# Substitutions in a nanobody designed against a FlgN family protein

The target is a FlgN family protein from Desulfurobacterium thermolithotrophum.

Target sequence: MDVIKVLENFKSLLIKEKSLLIKGVIDEETTNELSQLEKKKLDILSELSQLDVKALKQYSSLLREIEQLNKEIESLILNNLHFIESILKEIFPERETVYGSDGKNLGEVSIFNRKI

Starting nanobody, numbered sequentially rather than by an antibody scheme: QVQLQESGGGLVQAGGSLRLSCAASGSNFRLRTMGWYRQAPGKQRELLASIGVYGSKNYADSVKDRFTISRDNAKNTVYLQINSLKPEDTAVYYCNSRSYGIFFPGDEYWGQGTQVTVSS

In silico complex, binder last:
């Protein structure tokens, strides 16, 4: 396993994920892209979990960059979802009423763009 | 600190079905990768299924046509639907939680397990 190439690939996936979350457009294409990135990230994490922690320490600068990106992504996920849920509660105080009254399923609205 | 509690196990006839639940507390569930494992007596614990933050799902080849993982973020709960059960599926089933994007040890949590027993 070439550890630095694996870590750089993981970093590139995080950069792509962050860019998609910043756009905040939730359509079928973006949702599919996020899911595919997630699958690749999980595969890489499974590979990295096989390593001794000592093998990772020599890449501390790269690991700090990755951790910072991950924290930014977590914040984007939480802020976007919280914002959308707040808007839905203000417009549609009872989601069941909306389903029953118009016959259409409103579903979860898209994660919407949050500008940095 | 994450706390996980499995439920829904029990005794079932071969060919039957169960739905296992894992209720999570003490963390931001929405940011967790959730998984189900099982361990039969005298065997290694094996991963069955995992589900990510965006809903991507992975399954072990041995179960991919019979088991379905899902999550309900509003209830902080992950589920495993286990269909067409066979006696060889008899095991303790464990819920697992880990941070999305972990590179450091210590952010993995396990439940206590729920017994599934499949009679012939």
């Amino acid at each position: 396993m070439d550890v630095i190439k694996v870590l750089e690939n993981f970093k590139s996936l995080l950069i792509k994920e962050k860019s998609l979350l910043i756009k905040g457009v939730i359509d079928e294409e973006t949702t599919n892209e996020l899911s595919q990135l997630e699958k690749k990230k999980l595969d890489i994490l499974s590979e990295l979990s096989q390593l001794d922690v000592k093998a990772l320490k020599q890449y501390s600068s790269l690991l700090r960059e990755i951790e910072q990106l991950n924290k930014e992504i977590e914040s984007l996920i939480l802020n976007n979802l919280h914002f959308i849920e707040s808007i839905l509660k203000e417009i549609f105080p009872e989601r069941e009423t909306v389903y029953g009254s118009d016959g259409k399923n409103l579903g979860e609205v898209s994660i919407f763009n949050r500008k940095i | 600190q994450v706390q996980l509690q499995e439920s829904g196990g029990g005794l079932v006839q071969a060919g039957g079905s169960l739905r296992l639940s894992c209720a999570a507390s003490g963390s931001n569930f929405r940011l967790r990768t959730m998984g189900w494992y099982r361990q039969a007596p005298g065997k290694q614990r094996e991963l069955l299924a995992s589900i990510g933050v965006y809903g991507s799902k992975n399954y072990a080849d041995s179960v991919k046509d019979r088991f379905t993982i899902s999550r309900d973020n509003a209830k902080n709960t992950v589920y495993l639907q286990i269909n067409s059960l066979k006696p060889e599926d008899t095991a303790v089933y464990y819920c697992n939680s880990r941070s999305y994007g972990i590179f450091f040890p210590g952010d993995e949590y396990w439940g206590q397990g729920t017994q599934v027993t499949v009679s012939s």

Every structure and outcome here is a computed prediction, with no laboratory measurement behind it.

Step 1. The binder bearing G52A is predicted to fall far short of the starting design, which remains the working design. In CDR2, G52 only grazes target E38, yet with alanine the binder cannot be placed reliably. There may be no room for a methyl group, or the loop may need glycine's backbone freedom.

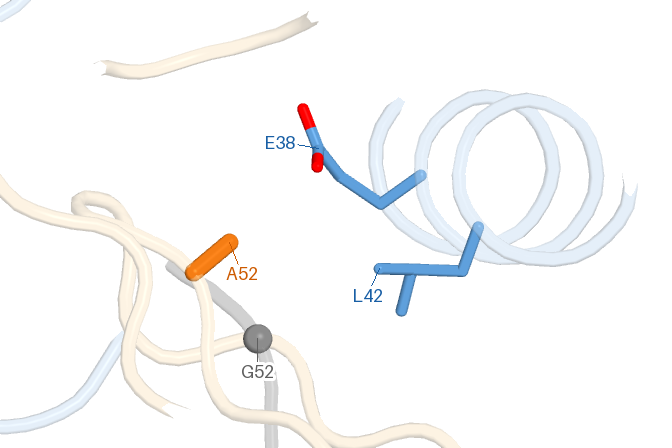
G52A beside target E38 and L42, with the old side chain gray, the new one orange and target residues blue. In every panel, a dashed line is a polar contact in that particular model; only those that persist from model to model count as bonds in the text.

Step 2. Y54Q yields a binder expected to grip the target far less firmly than the working design. Y54, in CDR2, hydrogen-bonds to target E17, rests against E17, L34, E38 and I77, and makes a backbone hydrogen bond with E38. Glutamine gives no dependable pose, suggesting that its flexible amide cannot replace the ring's broad packing surface.

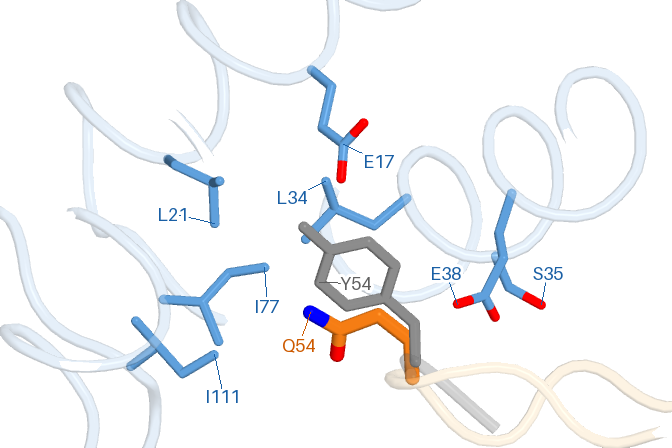
Y54Q laid onto the earlier pose, near target E17, L34, E38 and I77.

Step 3. The takeaway for N58D is that predicted binding holds about steady, so the substitution is not kept. This CDR2 residue loses its hydrogen bond to target K39. As the binder shifts, its Y100 gives up a bond to target E17, while its Y100, I102 and F103 gain packing against target L42, L45 and E67, respectively. Gains and losses may cancel.

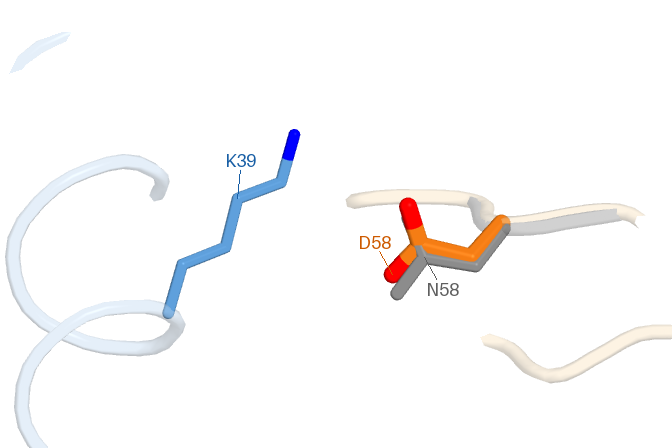
N58D near target K39, with the old binder laid onto the new pose.

Step 4. The binder bearing G106P outperforms the working design in the prediction and takes its place. Neither residue at this CDR3 position touches the target consistently. The pose shifts, however, and binder Y100 trades hydrogen bonds to target E17 and K41 for a bond to E38 and packing against L42 and L45. Proline restricts the backbone and may help indirectly by shaping the loop.

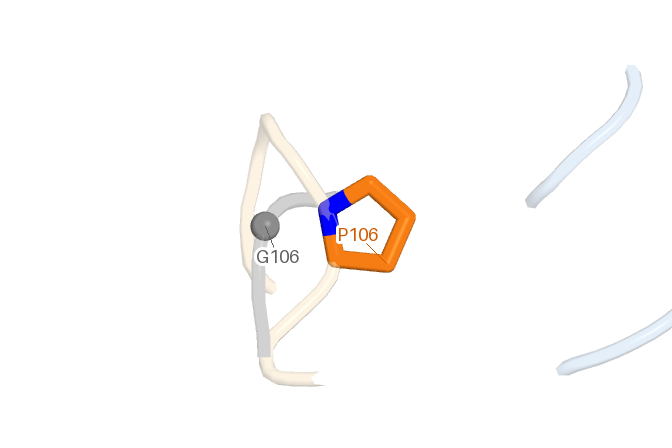
G106P with the old binder laid onto the new pose and no target residue close enough to draw.

Step 5. S56D yields a binder with a much weaker modelled grip than the working design. In CDR2, S56 lies against target S35 and hydrogen-bonds to E38. With aspartate, no trustworthy pose emerges. A likely reason is that a hydrogen-bond donor has become a negative charge beside a negative glutamate.

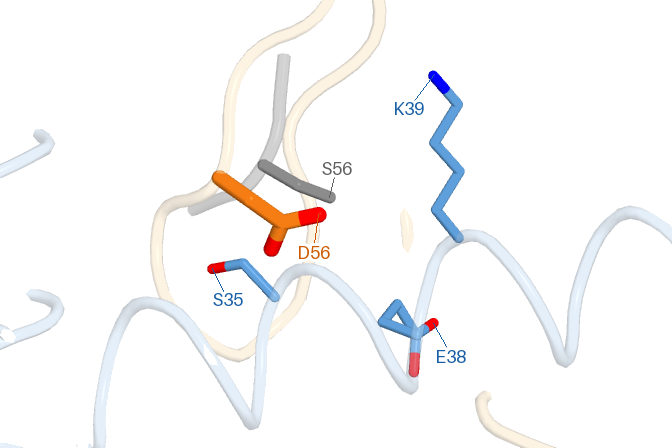
S56D beside target S35, E38 and K39.

Step 6. Here's the takeaway for Y100R: predicted binding improves, and arginine joins P106 in the working design. In CDR3, Y100 hydrogen-bonds to target E38 and lies against E38, K41, L42 and L45. In a shifted pose, arginine instead forms a salt bridge with target E17 and a hydrogen bond to N70, while binder S56 engages target E38 more fully. These gains apparently outweigh the lost packing and the like charge of nearby target K41.

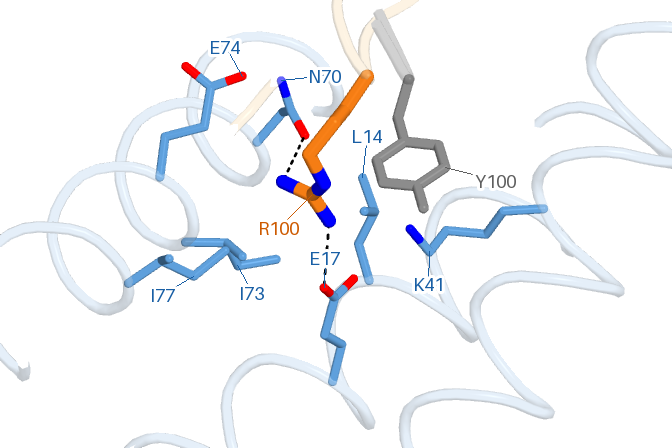
Y100R among target E17, K41, N70 and E74.

Step 7. The binder bearing I102A is predicted to underperform the working design. I102, in CDR3, nestles into a hydrophobic patch of target F10, L45, L48, L63 and I66, whereas alanine scarcely reaches L45. The binder moves and its F103 settles against target F10 and L45, but this seems not to make up for the missing isoleucine.

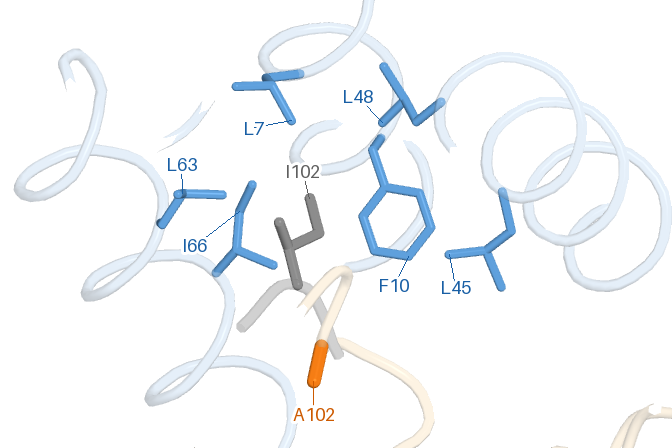
I102A among target F10, L45, L48, L63 and I66.

Step 8. F104G yields a binder computed to hold the target far less firmly than the working design. The CDR3 phenylalanine covers target V53 and L56, while glycine makes no lasting contact. In the shifted pose, binder T33 also leaves target L42, and binder S56 loses its hydrogen bonds to target E38. The ring may therefore steady the wider interface.

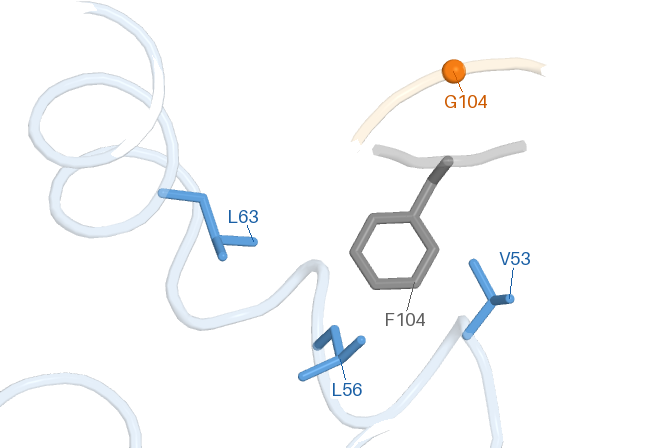
F104G beside target V53, L56 and L63.

Step 9. For Y54F, the takeaway is that predicted binding deteriorates sharply. Phenylalanine lacks only tyrosine's hydroxyl, but the hydrogen bonds to target E17 and E38 disappear. The binder adopts a different pose, with the ring against target L21, V25, L34, I77, N80, L81 and I84. The hydroxyl probably helps set the binder's orientation, something hydrophobic packing does less precisely.

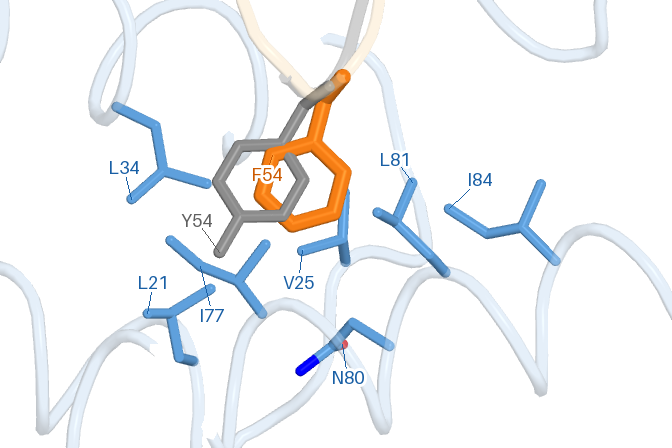
Y54F near target L21, L34, I77 and L81, with the old binder laid onto the new pose.

Step 10. The binder bearing L31F trails the working design by a wide margin in the prediction. L31, in CDR1, fits against target E74, I77 and L78. Phenylalanine keeps I77 and L78 but exchanges E74 for L81, and binder T33 loses target L42. The bulkier ring may nudge the binder out of a better fit.

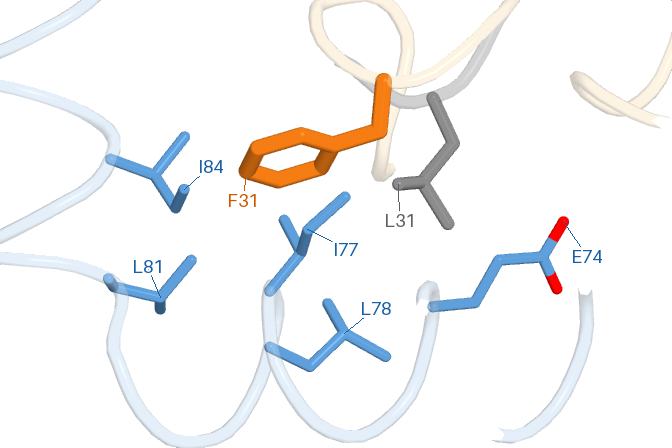
L31F beside target E74, I77, L78 and L81.

Step 11. G101M yields a binder expected to grip less firmly than the working design. G101, in CDR3, only brushes target L45 and N70. Methionine reaches target E67, N70 and K71, but the pose shifts and binder T33 parts from target L42. Placing a hydrophobic side chain among polar residues may gain too little to repay that disturbance.

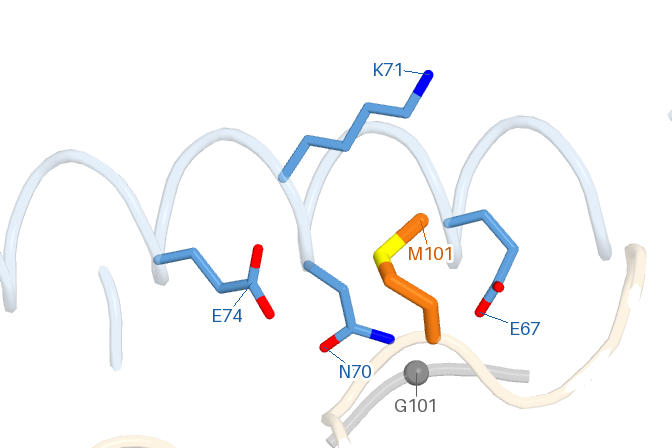
G101M near target E67, N70 and K71, with the old binder laid onto the new pose.

Step 12. Here's the takeaway for Y54T: modelled binding deteriorates greatly. Tyrosine's contacts with target E17, L34 and E38 give way to an uncertain pose. Threonine has a hydroxyl too, but presumably holds it too close to the backbone to reach E17.

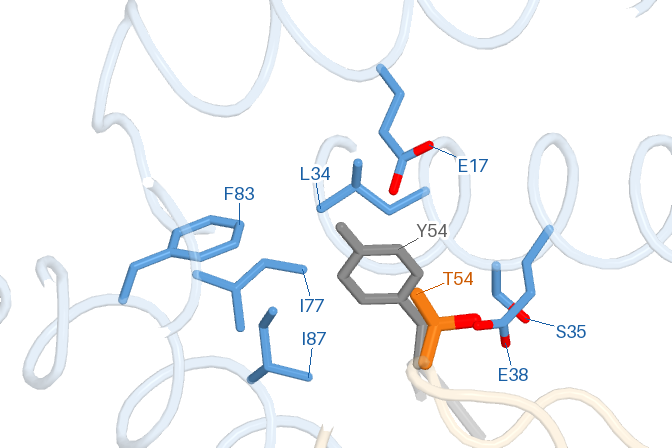
Y54T laid onto the earlier pose, near target E17, L34 and E38.

Step 13. The binder bearing R30G is predicted to perform far below the working design. R30, in CDR1, leans on target L81, while glycine merely skims I77 and L81. Binder T33 also loses target L42, and binder S56 its hydrogen bonds to target E38. Arginine's long aliphatic stem may provide useful packing, or glycine may loosen the loop.

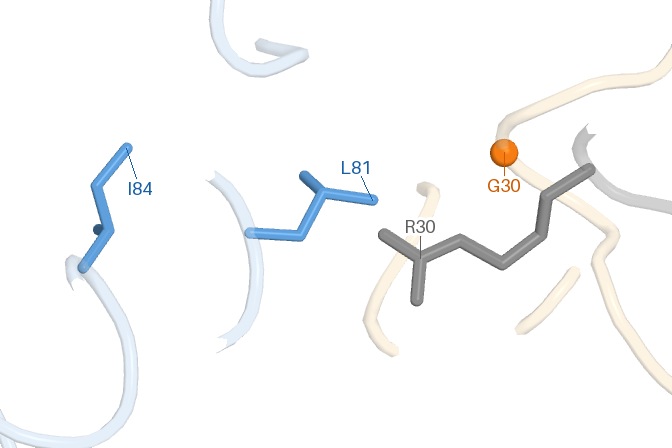
R30G beside target L81 and I84.

Step 14. R100G yields a binder whose computed grip is far weaker than the working design's. The salt bridge to target E17 and hydrogen bond to N70 vanish, leaving faint contact with K41 and L45. Binder R30 gains a salt bridge to target E85 without rescuing the result. Position 100 appears to need a side chain that reaches polar partners.

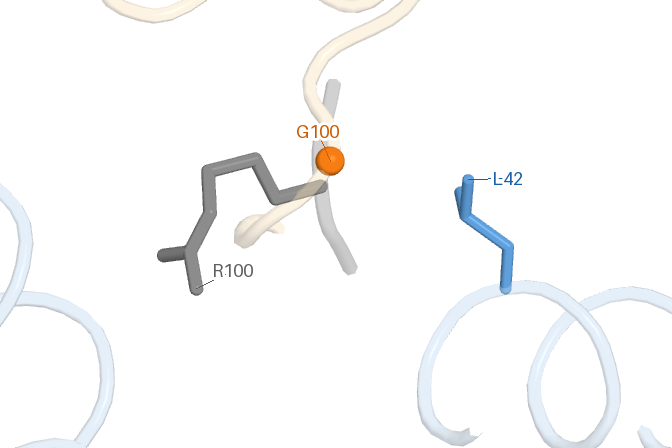
R100G near target L42, with the old binder laid onto the new pose.

Step 15. The takeaway for F104Q is a large drop in predicted binding. Packing against target V53 and L56 is lost, and glutamine finds no stable partner. In the binder's CDR2, V53 and Y54 also lose their backbone hydrogen bonds with target E38. Together with F104G, this suggests that position 104 needs hydrophobic bulk.

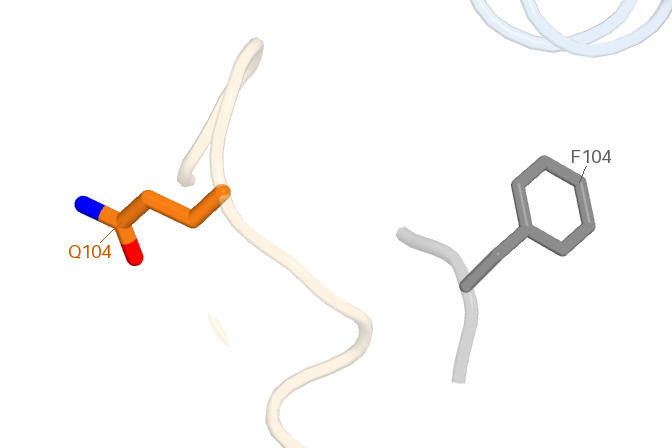
F104Q with the old binder laid onto the new pose and no target residue near enough to show.

Step 16. The binder bearing Y54N greatly underperforms the working design in the prediction. It has no reliable pose, so its contacts cannot explain the result. Asparagine is plausibly too short to span target E17, L34 and E38 as tyrosine does.

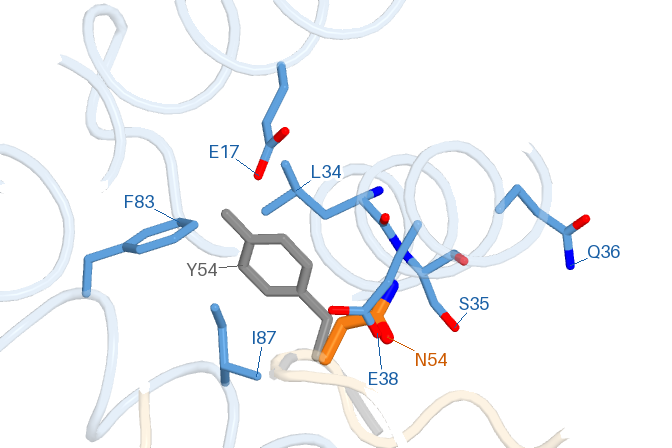
Y54N laid onto the earlier pose, near target E17, L34 and E38.

Step 17. R100Q yields a binder predicted to grip more firmly than the working design, and glutamine is carried forward. Arginine's links to target E17 and N70 give way, in a shifted pose, to hydrogen bonds with E38 and K41 and packing against L42. The salt bridge is thus dispensable. A neutral amide both donates and accepts hydrogen bonds, which may suit these mixed charges while avoiding repulsion from K41.

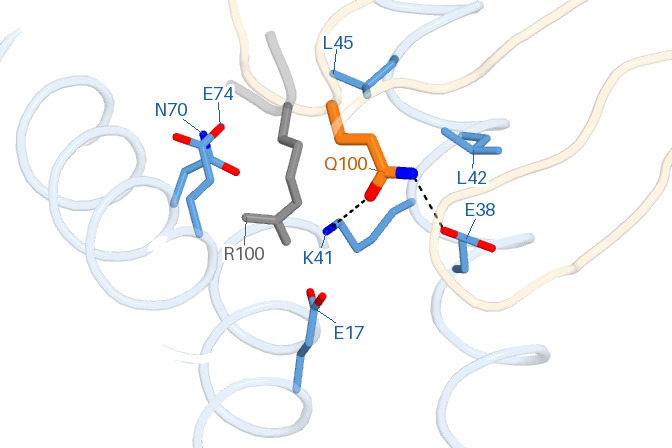
R100Q among target E17, E38, K41, L42 and N70.

Step 18. Here's the takeaway for Y54V: predicted binding falls far below that of the new working design. Y54 still engages target E17, L34 and E38, whereas valine leaves the binder's placement unresolved. A small hydrophobic group presumably supplies neither the reach nor the side-chain hydrogen bond.

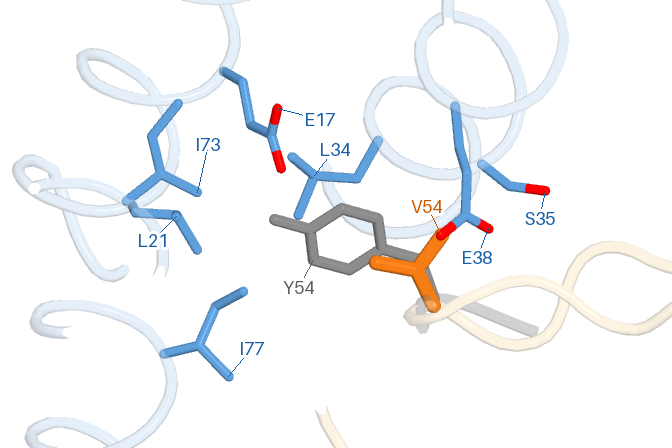
Y54V laid onto the earlier pose, near target E17, L34, E38 and I77.

Step 19. The binder bearing Y54N, now alongside Q100, is again predicted to fall far short of the working design. No credible pose replaces the one in which tyrosine meets target E17, L34 and E38. The preference for tyrosine holds with either arginine or glutamine at binder position 100.

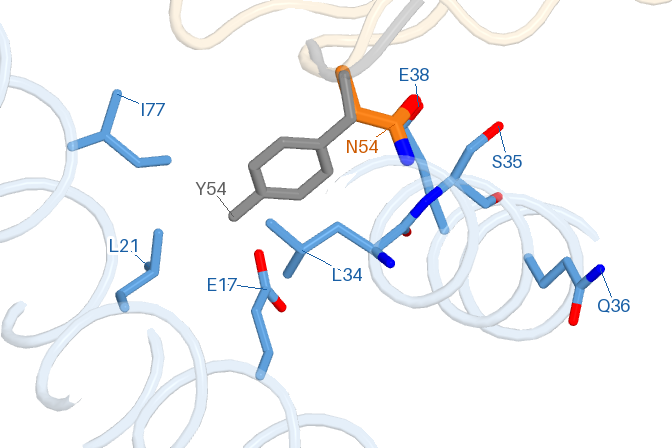
Y54N laid onto the earlier pose, near target E17, L21, L34 and E38.

The best design overall carries G106P and Y100Q, the latter reached by way of arginine. It is predicted to bind far better than the starting nanobody, and its interface is modelled with confidence.

Final sequence: QVQLQESGGGLVQAGGSLRLSCAASGSNFRLRTMGWYRQAPGKQRELLASIGVYGSKNYADSVKDRFTISRDNAKNTVYLQINSLKPEDTAVYYCNSRSQGIFFPPDEYWGQGTQVTVSS

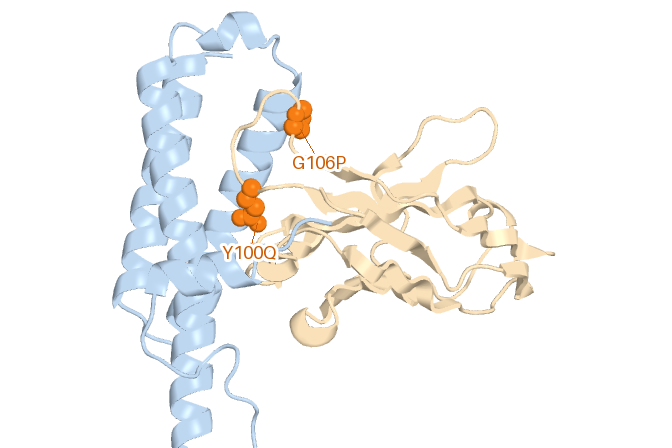
The whole final complex, with the target pale blue, the binder pale orange and side chains that differ from the start as orange spheres.

The predictions favor a binder that meets the charged region around target E17, E38 and K41 with neutral hydrogen-bonding groups. That means tyrosine at binder position 54, apparently for both ring and hydroxyl, serine at 56, and glutamine at 100. Target E38 is the hub, bonding with each of these residues and with binder V53.

Around this center, the predictions favor well-fitted packing. Binder I102 fills the hydrophobic patch of target F10, L48, L63 and I66, and binder F104 covers target V53 and L56. In CDR1, binder L31 meets target E74, I77 and L78, while binder R30 rests on target L81. Proline is favored at binder position 106, probably for loop shape.

The predictions argue against replacing binder Y54, placing a negative charge at 56, enlarging G52, G101 or L31, trimming the side chains at 30, 100, 102 or 104 to a stub, or making 104 polar. Several poorer variants gain new contacts while pulling binder T33 away from target L42, so judge each substitution by its effect on the whole interface.